# Fitting a nanobody to a DUF1806 family protein

A surface that mixes nonpolar side chains, charges and exposed backbone poses a chemical problem: a binder must cover the greasy parts without leaving buried polar groups unpaired. Here a nanobody faces such a site, formed by strands and loops of a DUF1806 family protein from Staphylococcaceae. No experiment stands behind these structures or binding outcomes; all are computed predictions.

Target sequence: MGLKRIDEAEVQRLLDAHKNEPVYLYAEVTSGVYASHNDDTKFNAGTFVRNVQITYTEGTLKGGGNFEYRVGLKLDNDGWVYVTGLSHYTVEDGVFILHGIDHDGKLAAALEISREKLKK

Starting nanobody: QVQLQESGGGLVQPGGSLRLSCAASGSITRNNIMGWYRQTPGNQRELVATILYDGGPDYADSLKGRFTISRENAENTVYLQMNSLKPEDTAIYYCKYFEVSRGFRESDYWGQGTQVTVSS

Predicted starting complex, target first:
């Protein structure tokens, strides 16, 4: 599958297909989605999660209309994972991936869900 | 590595049409967005249009349906059909190849540009 704009029904289906079983989570978001990692005048703080095993009981896609989708994962331990700023999705090597890509073609967010450990 | 070669620019009268082409070669994936940007002297490059590998064009609002982007994946080539050209469309038109992959990875590549001149 190639990179696609978020299709609400298909992404919701993919979220539901991974619920109630252990999965590995990768997530990365840069601080100030509008600021690039390439801005020489500042170092942007970000959040990085890799190969954290979770089980979620609900996965929900919300938003739309202007590339502002968000995903909430309700974990089986009453925890939550939220990632915002999502616009595109794909499946790459069996990994379900949501990307946040702005109009200028800059990658600002990713949420990746895999049944196997993510190797990179 | 991806290399881009633009063609199809030139001199045209107001009201005329041109078709720009951008051929991509090298390590092409399905997780790309290709597009066209334009630049006049003293100004930043501005978005004209983008297109996903499987279609789904997106346009700058200011172009009001005069331009159409399309792609031919068998040849990794993207086209910009420009109709009803006006003197303000005079610019260097650049092709861009933007690609994302898992693990929060991105890359972009730019062509050398092709001059479009609309003059009376």
């Amino acid at each position: 599958m190639g990179l696609k704009r978020i299709d609400e029904a298909e992404v919701q289906r993919l979220l539901d297909a991974h619920k109630n079983e252990p999965v590995y989570l990768y997530a990365e978001v840069t601080s100030g989605v509008y600021a690039s990692h390439n801005d020489d005048t500042k170092f942007n703080a970000g959040t990085f999660v890799r190969n954290v095993q979770i089980t979620y009981t609900e996965g929900t896609l919300k938003g739309g209309g202007n590339f502002e989708y968000r995903v909430g994962l309700k974990l089986d331990n009453d925890g939550w994972v939220y990632v915002t700023g999502l616009s595109h999705y794909t499946v790459e090597d069996g990994v379900f991936i949501l990307h946040g890509i702005d109009h200028d073609g800059k990658l600002a967010a990713a949420l990746e869900i895999s049944r196997e450990k993510l190797k990179k | 590595q991806v290399q881009l070669q633009e063609s199809g620019g030139g001199l045209v009268q107001p009201g005329g049409s041109l078709r720009l082409s951008c051929a991509a070669s090298g390590s092409i994936t399905r997780n790309n967005i290709m597009g066209w940007y334009r630049q006049t002297p003293g100004n930043q490059r501005e978005l004209v249009a983008t297109i996903l590998y499987d279609g789904g064009p997106d346009y700058a609002d200011s172009l009001k349906g005069r331009f159409t982007i399309s792609r031919e994946n068998a040849e990794n080539t993207v086209y910009l059909q420009m109709n009803s050209l006006k003197p303000e469309d005079t610019a260097i038109y650049y092709c861009k190849y933007f690609e994302v992959s898992r693990g929060f990875r991105e890359s972009d590549y730019w062509g050398q540009g092709t001059q479009v001149t609309v003059s009376s």

Numbering is sequential along each chain and follows no antibody scheme. All mutations are in the binder, and each design is compared with the parent sequence, the best one up to that point.

## Design 1

How should F104Y+R105K rank against the parent sequence? Far below it in predicted binding.

In CDR3, binder F104 lies against target Y26, E28, T30 and L107 through A110, while binder R105 only grazes target L107. The variant has no reliable pose. Burying an added hydroxyl may be costly, but the two mutations are not separated.

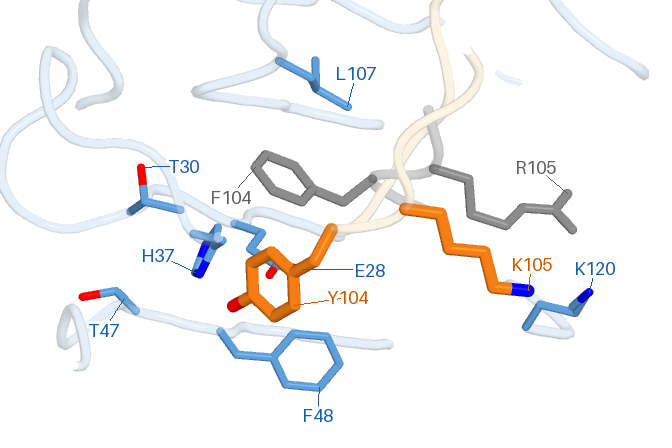
F104Y+R105K is overlaid on the parent pose, with old side chains gray, new ones orange, and target residues, including E28, T30 and L107, blue. Each close-up shows one of several predicted models, with close polar atoms joined by dashes; the description keeps to bonds found in a majority of the models.

## Design 2

Should S101G+R102L bind worse than the parent sequence? Yes, it is predicted to bind much worse.

Binder R102 in CDR3 rests on target E92 and hydrogen-bonds to it through the backbone; binder S101 brushes target E92 and H99. The variant cannot be placed with confidence. Leucine removes a positive charge beside an acidic residue and glycine may loosen the loop, so either could contribute.

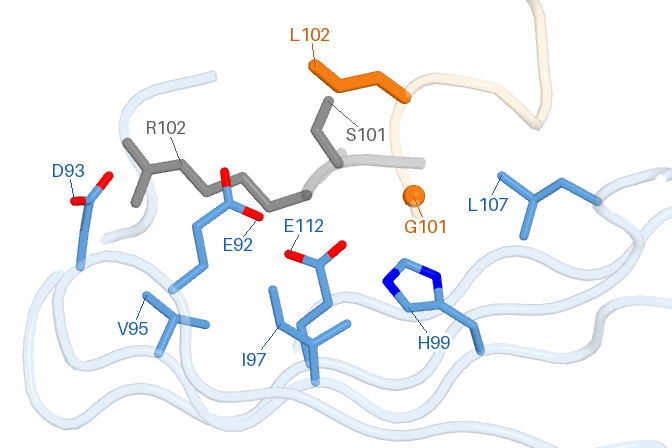
S101G+R102L is overlaid on the parent pose near target E92, V95, H99 and E112.

## Design 3

Is T50P+P57F enhancing, neutral or detrimental for affinity? Strongly detrimental, as computed.

These CDR2 residues do little at the interface: binder T50 has no stable contact, and binder P57 skims target R5. No dependable complex emerges, and the contacts do not explain why. Adding one proline and removing another may disturb the nanobody's own backbone.

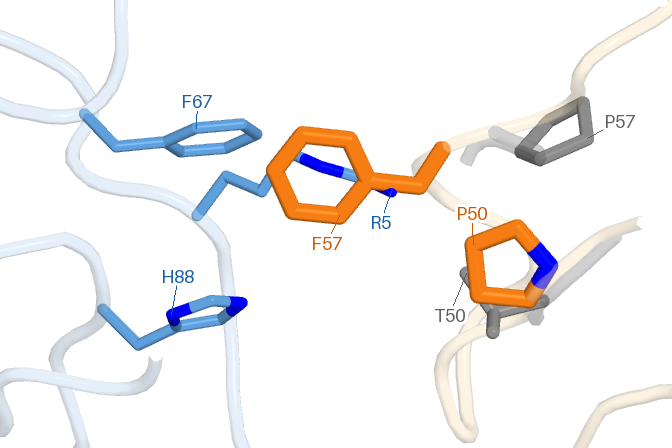
T50P+P57F is overlaid on the parent pose with target R5, F67 and H88.

## Design 4

Could L52Y+R102Y weaken the interaction? Yes, it is expected to weaken it greatly.

Binder L52 in CDR2 sits against target L3, K4 and R5, and binder R102 meets target E92. With tyrosine at both positions, the binding mode is uncertain. The rigid rings may fit poorly, and the arginine's charge is again missing.

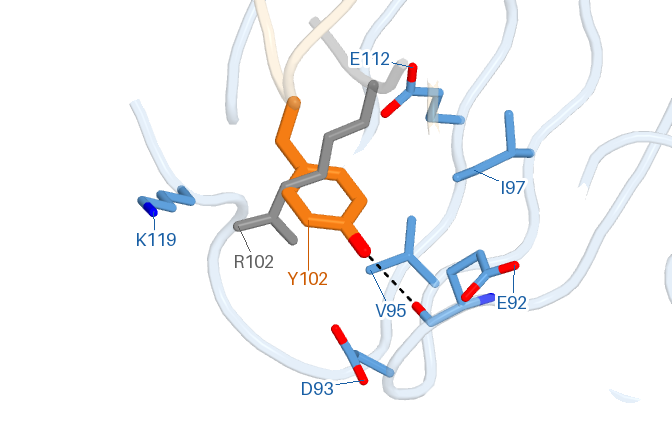
R102Y is shown with target E92, V95, I97 and E112.

## Design 5

Suppose G56E+G103V is introduced: what happens to binding? Predicted binding falls sharply.

Both glycines form backbone hydrogen bonds, binder G56 in CDR2 to target R5 and binder G103 in CDR3 to target Y26 and E112. Glutamate might seem a good partner for that arginine, yet no trustworthy pose results. Branched valine may crowd the close approach of CDR3, though its effect is not isolated.

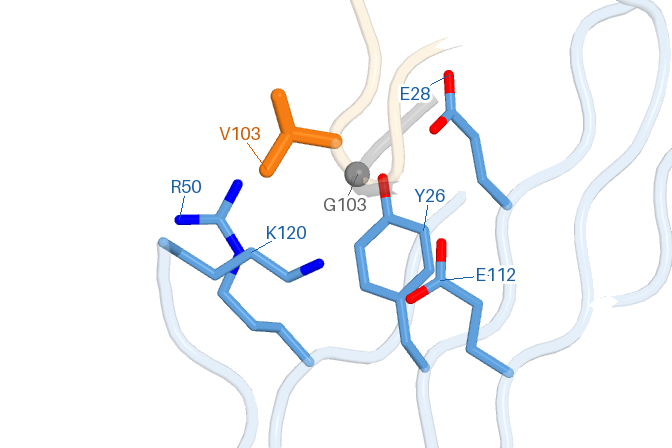
G103V is shown with target Y26, E28, R50 and E112.

## Design 6

Will the target be held less tightly after N31L+D54T? Yes, far less tightly in the prediction.

Binder N31 in CDR1 hydrogen-bonds to target T90, E92 and the L3 backbone, whereas binder D54 in CDR2 hardly reaches target K4. The variant's placement is unresolved. Leucine resembles asparagine in size but lacks its hydrogen-bonding amide, a plausible cause of the loss.

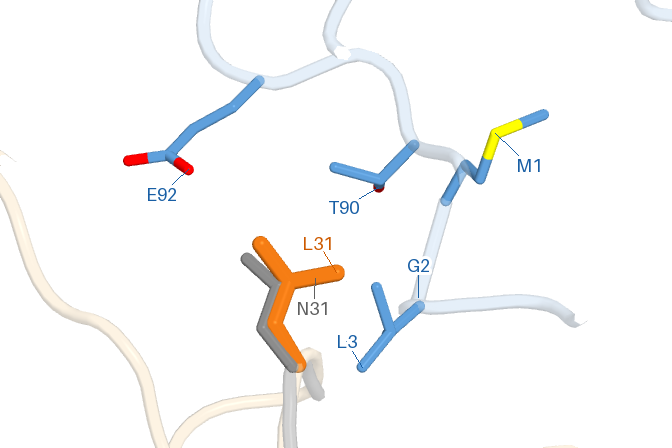
N31L is overlaid on the parent pose beside target L3, T90 and E92.

## Design 7

Where should N32Q+G56N rank against the parent sequence? Above it in predicted binding, so both mutations are carried forward.

Binder N32 in CDR1 has no lasting contact, and its replacement lightly touches target L3. Binder N56 only brushes target R5, giving up the glycine's hydrogen bond. Elsewhere, binder N31 gains packing against target T90, while binder L52 loses it against target L3. These small exchanges do not clearly explain the gain.

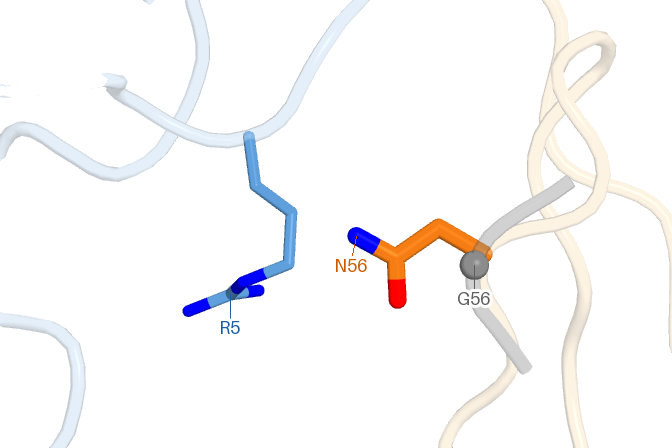
G56N is shown beside target R5.

## Design 8

Should we expect R102Y+F104Y to bind worse than the parent sequence? Yes, modelled binding is far worse.

In the parent sequence, binder R102 contacts target E92 and V95, and binder F104 covers the patch around target A108. The variant finds no convincing pose. Each mutation has now fared badly with different partners, which casts suspicion on both without testing either alone.

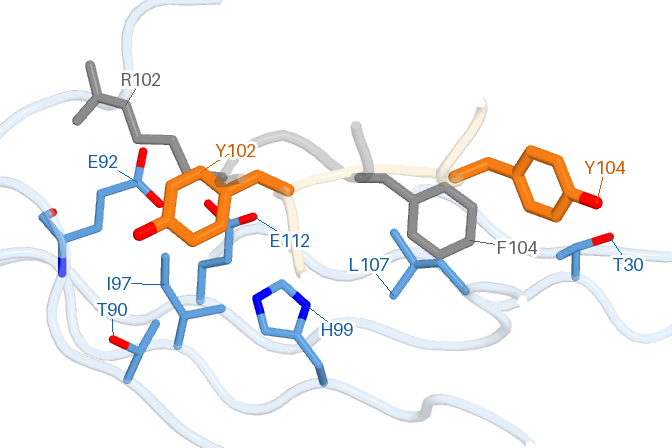
R102Y+F104Y is overlaid on the parent pose near target T30, E92, L107 and E112.

## Design 9

How is the effect of F98I+G103A on affinity best classified? As detrimental, by prediction.

In CDR3, binder F98 contacts target I101 and G105, but isoleucine keeps only the latter. Binder A103 retains the backbone hydrogen bond to target E112, while that to target Y26 gives way to packing. Binder R102 also loses its backbone bond to target E92.

A new hydrogen bond from binder D58 to target H103 and a salt bridge from binder D108 to target K106 apparently do not compensate.

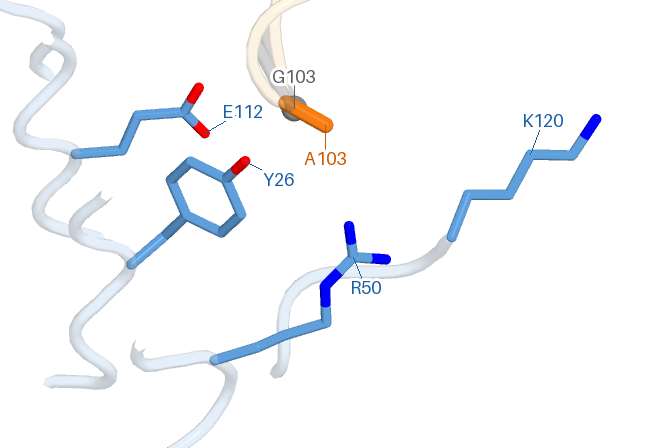
G103A is shown with target Y26, R50, E112 and K120.

## Design 10

Could R30E+G103V loosen the complex? Yes, a large weakening is predicted.

Binder R30 in CDR1 pairs backbone to backbone with target L3, and binder G103 bonds to target Y26 and E112. The variant's contacts cannot be assigned reliably. Glutamate could in principle keep a backbone pairing, so crowding by valine is the more direct explanation, although the charge reversal may also matter.

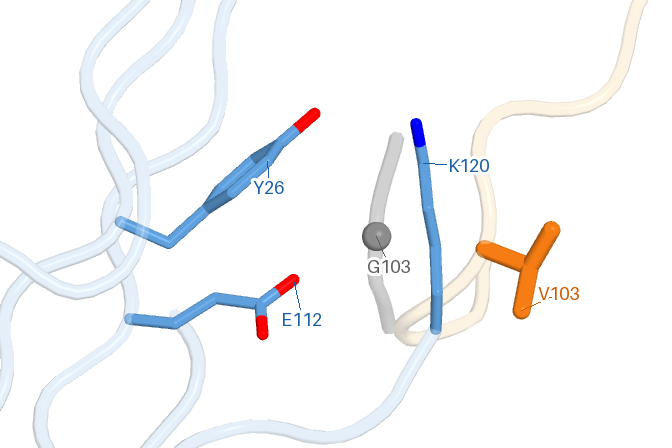
G103V is shown with target Y26, E112 and K120.

## Design 11

If R30K+N31L enters the binder, what becomes of binding? It is expected to weaken severely.

Lysine preserves the charge of binder R30, whose hydrogen bond to target L3 uses only backbone. Leucine removes the amide of binder N31, which bonds to target T90 and the L3 backbone. No credible pose remains, and N31L, the less conservative mutation, is the likelier cause.

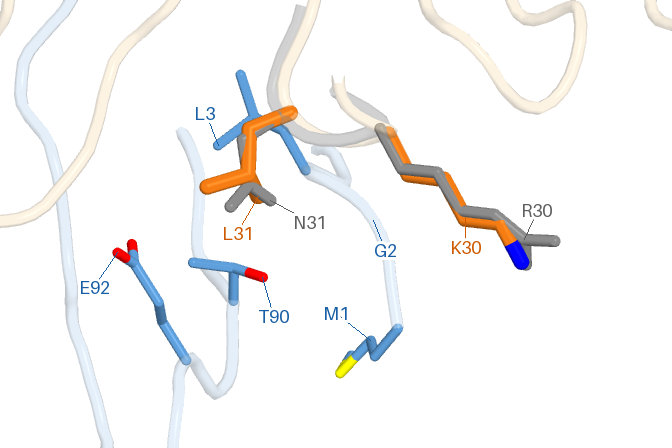
R30K+N31L is overlaid on the parent pose near target G2, L3, T90 and E92.

## Design 12

Is the target bound less tightly after V100P+E106D? Yes, computed binding is much weaker.

In CDR3, binder V100 nestles among target L3, H99, I101 and L107. Binder E106 lies against that same L107 and hydrogen-bonds to its backbone. The variant has no well-defined placement. Proline may distort the loop, and the shorter aspartate may not reach its partner.

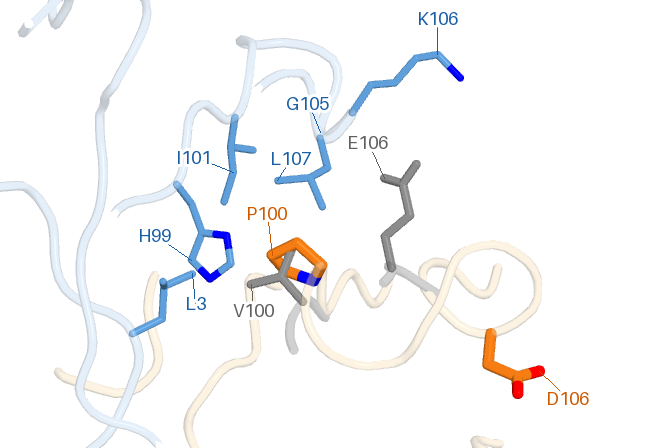
V100P+E106D is overlaid on the parent pose with target L3, H99, I101 and L107.

## Design 13

How does K96Y+V100W rank beside the parent sequence? Far below it in expected affinity.

Binder K96, at the base of CDR3, hydrogen-bonds to the backbone of target D104. Tyrosine removes its amine, while tryptophan is probably too large for the space binder V100 occupies between target L3 and L107. With no secure pose for the variant, both explanations remain inferences.

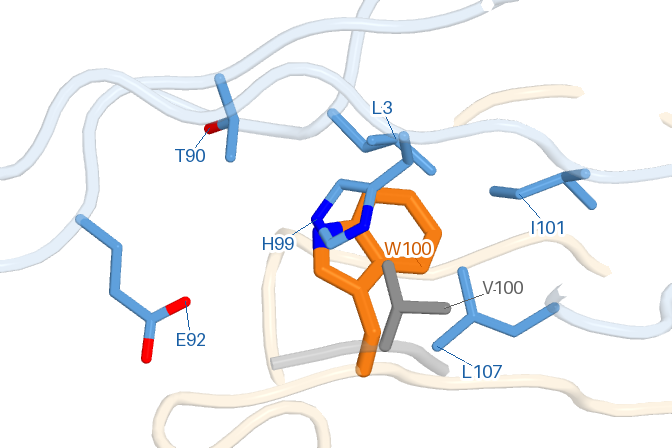
V100W is overlaid on the parent pose among target L3, H99, I101 and L107.

## Design 14

In deciding what to keep, should we expect S101G+F104M to bind worse? No, it is predicted to bind better and becomes the parent sequence.

Binder M104 keeps the packing against target E28 and L107 through A110 but gives up target Y26 and T30. Binder G101 still brushes target H99, and binder R102 gains packing against target E112. Meanwhile, binder N31 loses its contacts with target T90, and binder V100 its packing against target I101.

Flexible, nonpolar methionine may let the loop settle more comfortably, though glycine could share the credit. Since S101G is tolerated here, R102L looks the likelier problem in design 2.

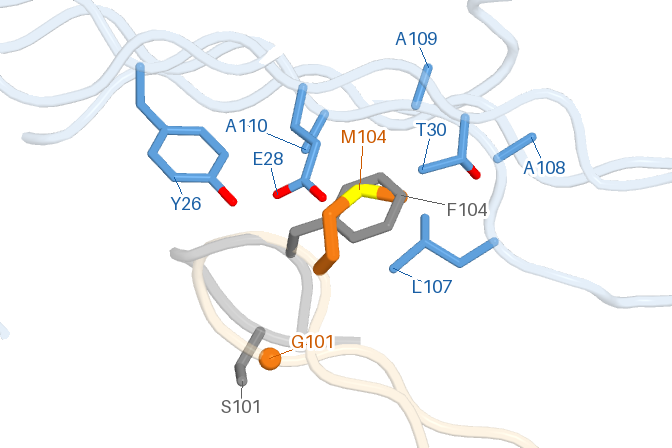
S101G+F104M is shown with target Y26, E28, T30 and L107 through A110.

## Design 15

Does T29S+E106Y count as enhancing, neutral or detrimental? Enhancing for predicted affinity, and both mutations join the parent sequence.

Binder position 29 in CDR1 makes no persistent contact before or after. Binder Y106 still lies against target L107, without the glutamate's hydrogen bond. Binder G101 and G103 gain backbone hydrogen bonds to target H99, while binder F98 loses its packing against target G105.

An aromatic ring may suit the leucine surface and help seat the loop, but a contribution from T29S is not excluded.

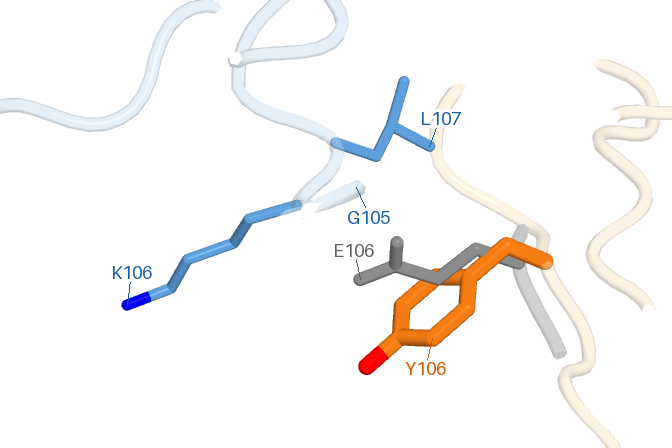
E106Y is shown with target G105, K106 and L107.

## Design 16

Might G103K+R105S weaken the interaction? Yes, and the predicted loss is large.

Binder K103 keeps the backbone bond to target E112, leans on target Y26 and bonds to the backbone of target K119. However, its positive charge sits near target R50, and binder positions 101 and 103 lose their bonds to target H99. Binder S105, like the arginine, only skims target L107.

Repulsion and lost backbone bonding plausibly outweigh the gains, which include a salt bridge from binder D54 to target K4.

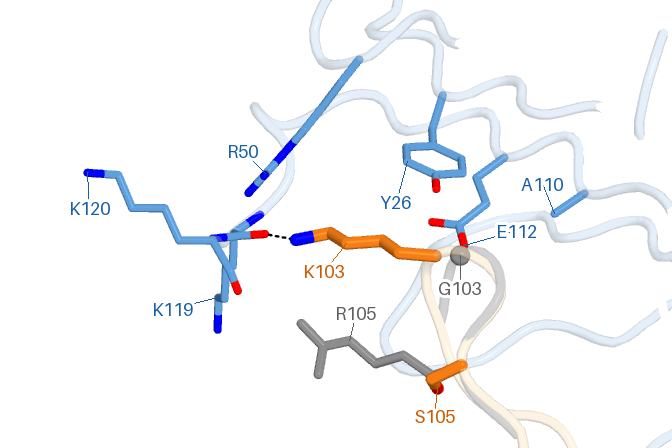
G103K+R105S is shown with target Y26, R50, E112 and K119.

## Design 17

Suppose the binder receives K96Y+R102S: how does binding respond? It is predicted to drop steeply.

Binder position 96 makes only glancing contact with target D104 and G105, as either lysine or tyrosine. Binder R102 lies against target V95 and forms a salt bridge with target E112, whereas serine scarcely reaches target E112 and K120. Losing the arginine is probably the main cost, even though binder N31 regains its hydrogen bond to target T90.

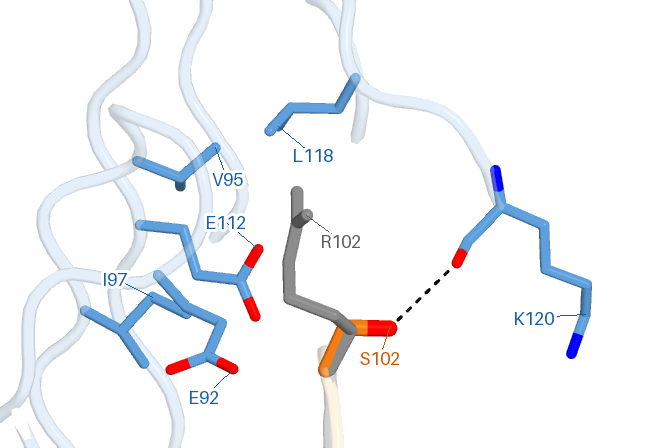
R102S is shown with target E92, V95, E112 and K120.

## The resulting nanobody

Design 15 is the best overall. It carries T29S+N32Q+G56N+S101G+F104M+E106Y, has a confidently modelled interface, and is predicted to bind far better than the start.

Final sequence: QVQLQESGGGLVQPGGSLRLSCAASGSISRNQIMGWYRQTPGNQRELVATILYDGNPDYADSLKGRFTISRENAENTVYLQMNSLKPEDTAIYYCKYFEVGRGMRYSDYWGQGTQVTVSS

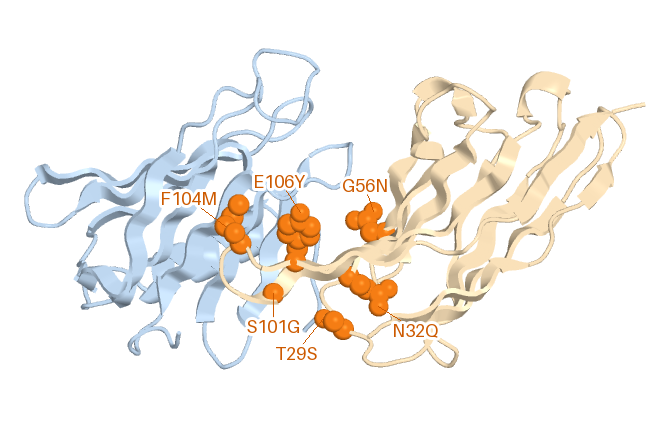
The whole final complex is shown with the target pale blue, the binder pale orange, and side chains that differ from the start as orange spheres.

## What this target wants from a binder

The predictions favor a CDR3 that combines nonpolar packing with close backbone hydrogen bonding. Binder F98 and compact V100 cover the patch formed by target L3, H99, I101 and L107. Flexible binder M104 lies along target L107 through A110, with aromatic binder Y106 against that leucine. Glycines at binder positions 101 and 103 bond to target H99, the latter also to target E112, which pairs with the long, positive side chain of binder R102.

Outside CDR3, the models hold target L3 with the backbone of binder R30, the small amide of binder N31 and nonpolar binder I33. Binder L52 adds aliphatic packing against target K4, R5 and H88.

The predictions disfavor binders with alanine, valine or lysine at 103, an uncharged replacement at 102, tyrosine at 104, proline or tryptophan at 100, or leucine at 31. Because every mutation comes paired with another, these preferences are inferences from combinations, best supported where the pattern recurs with different partners.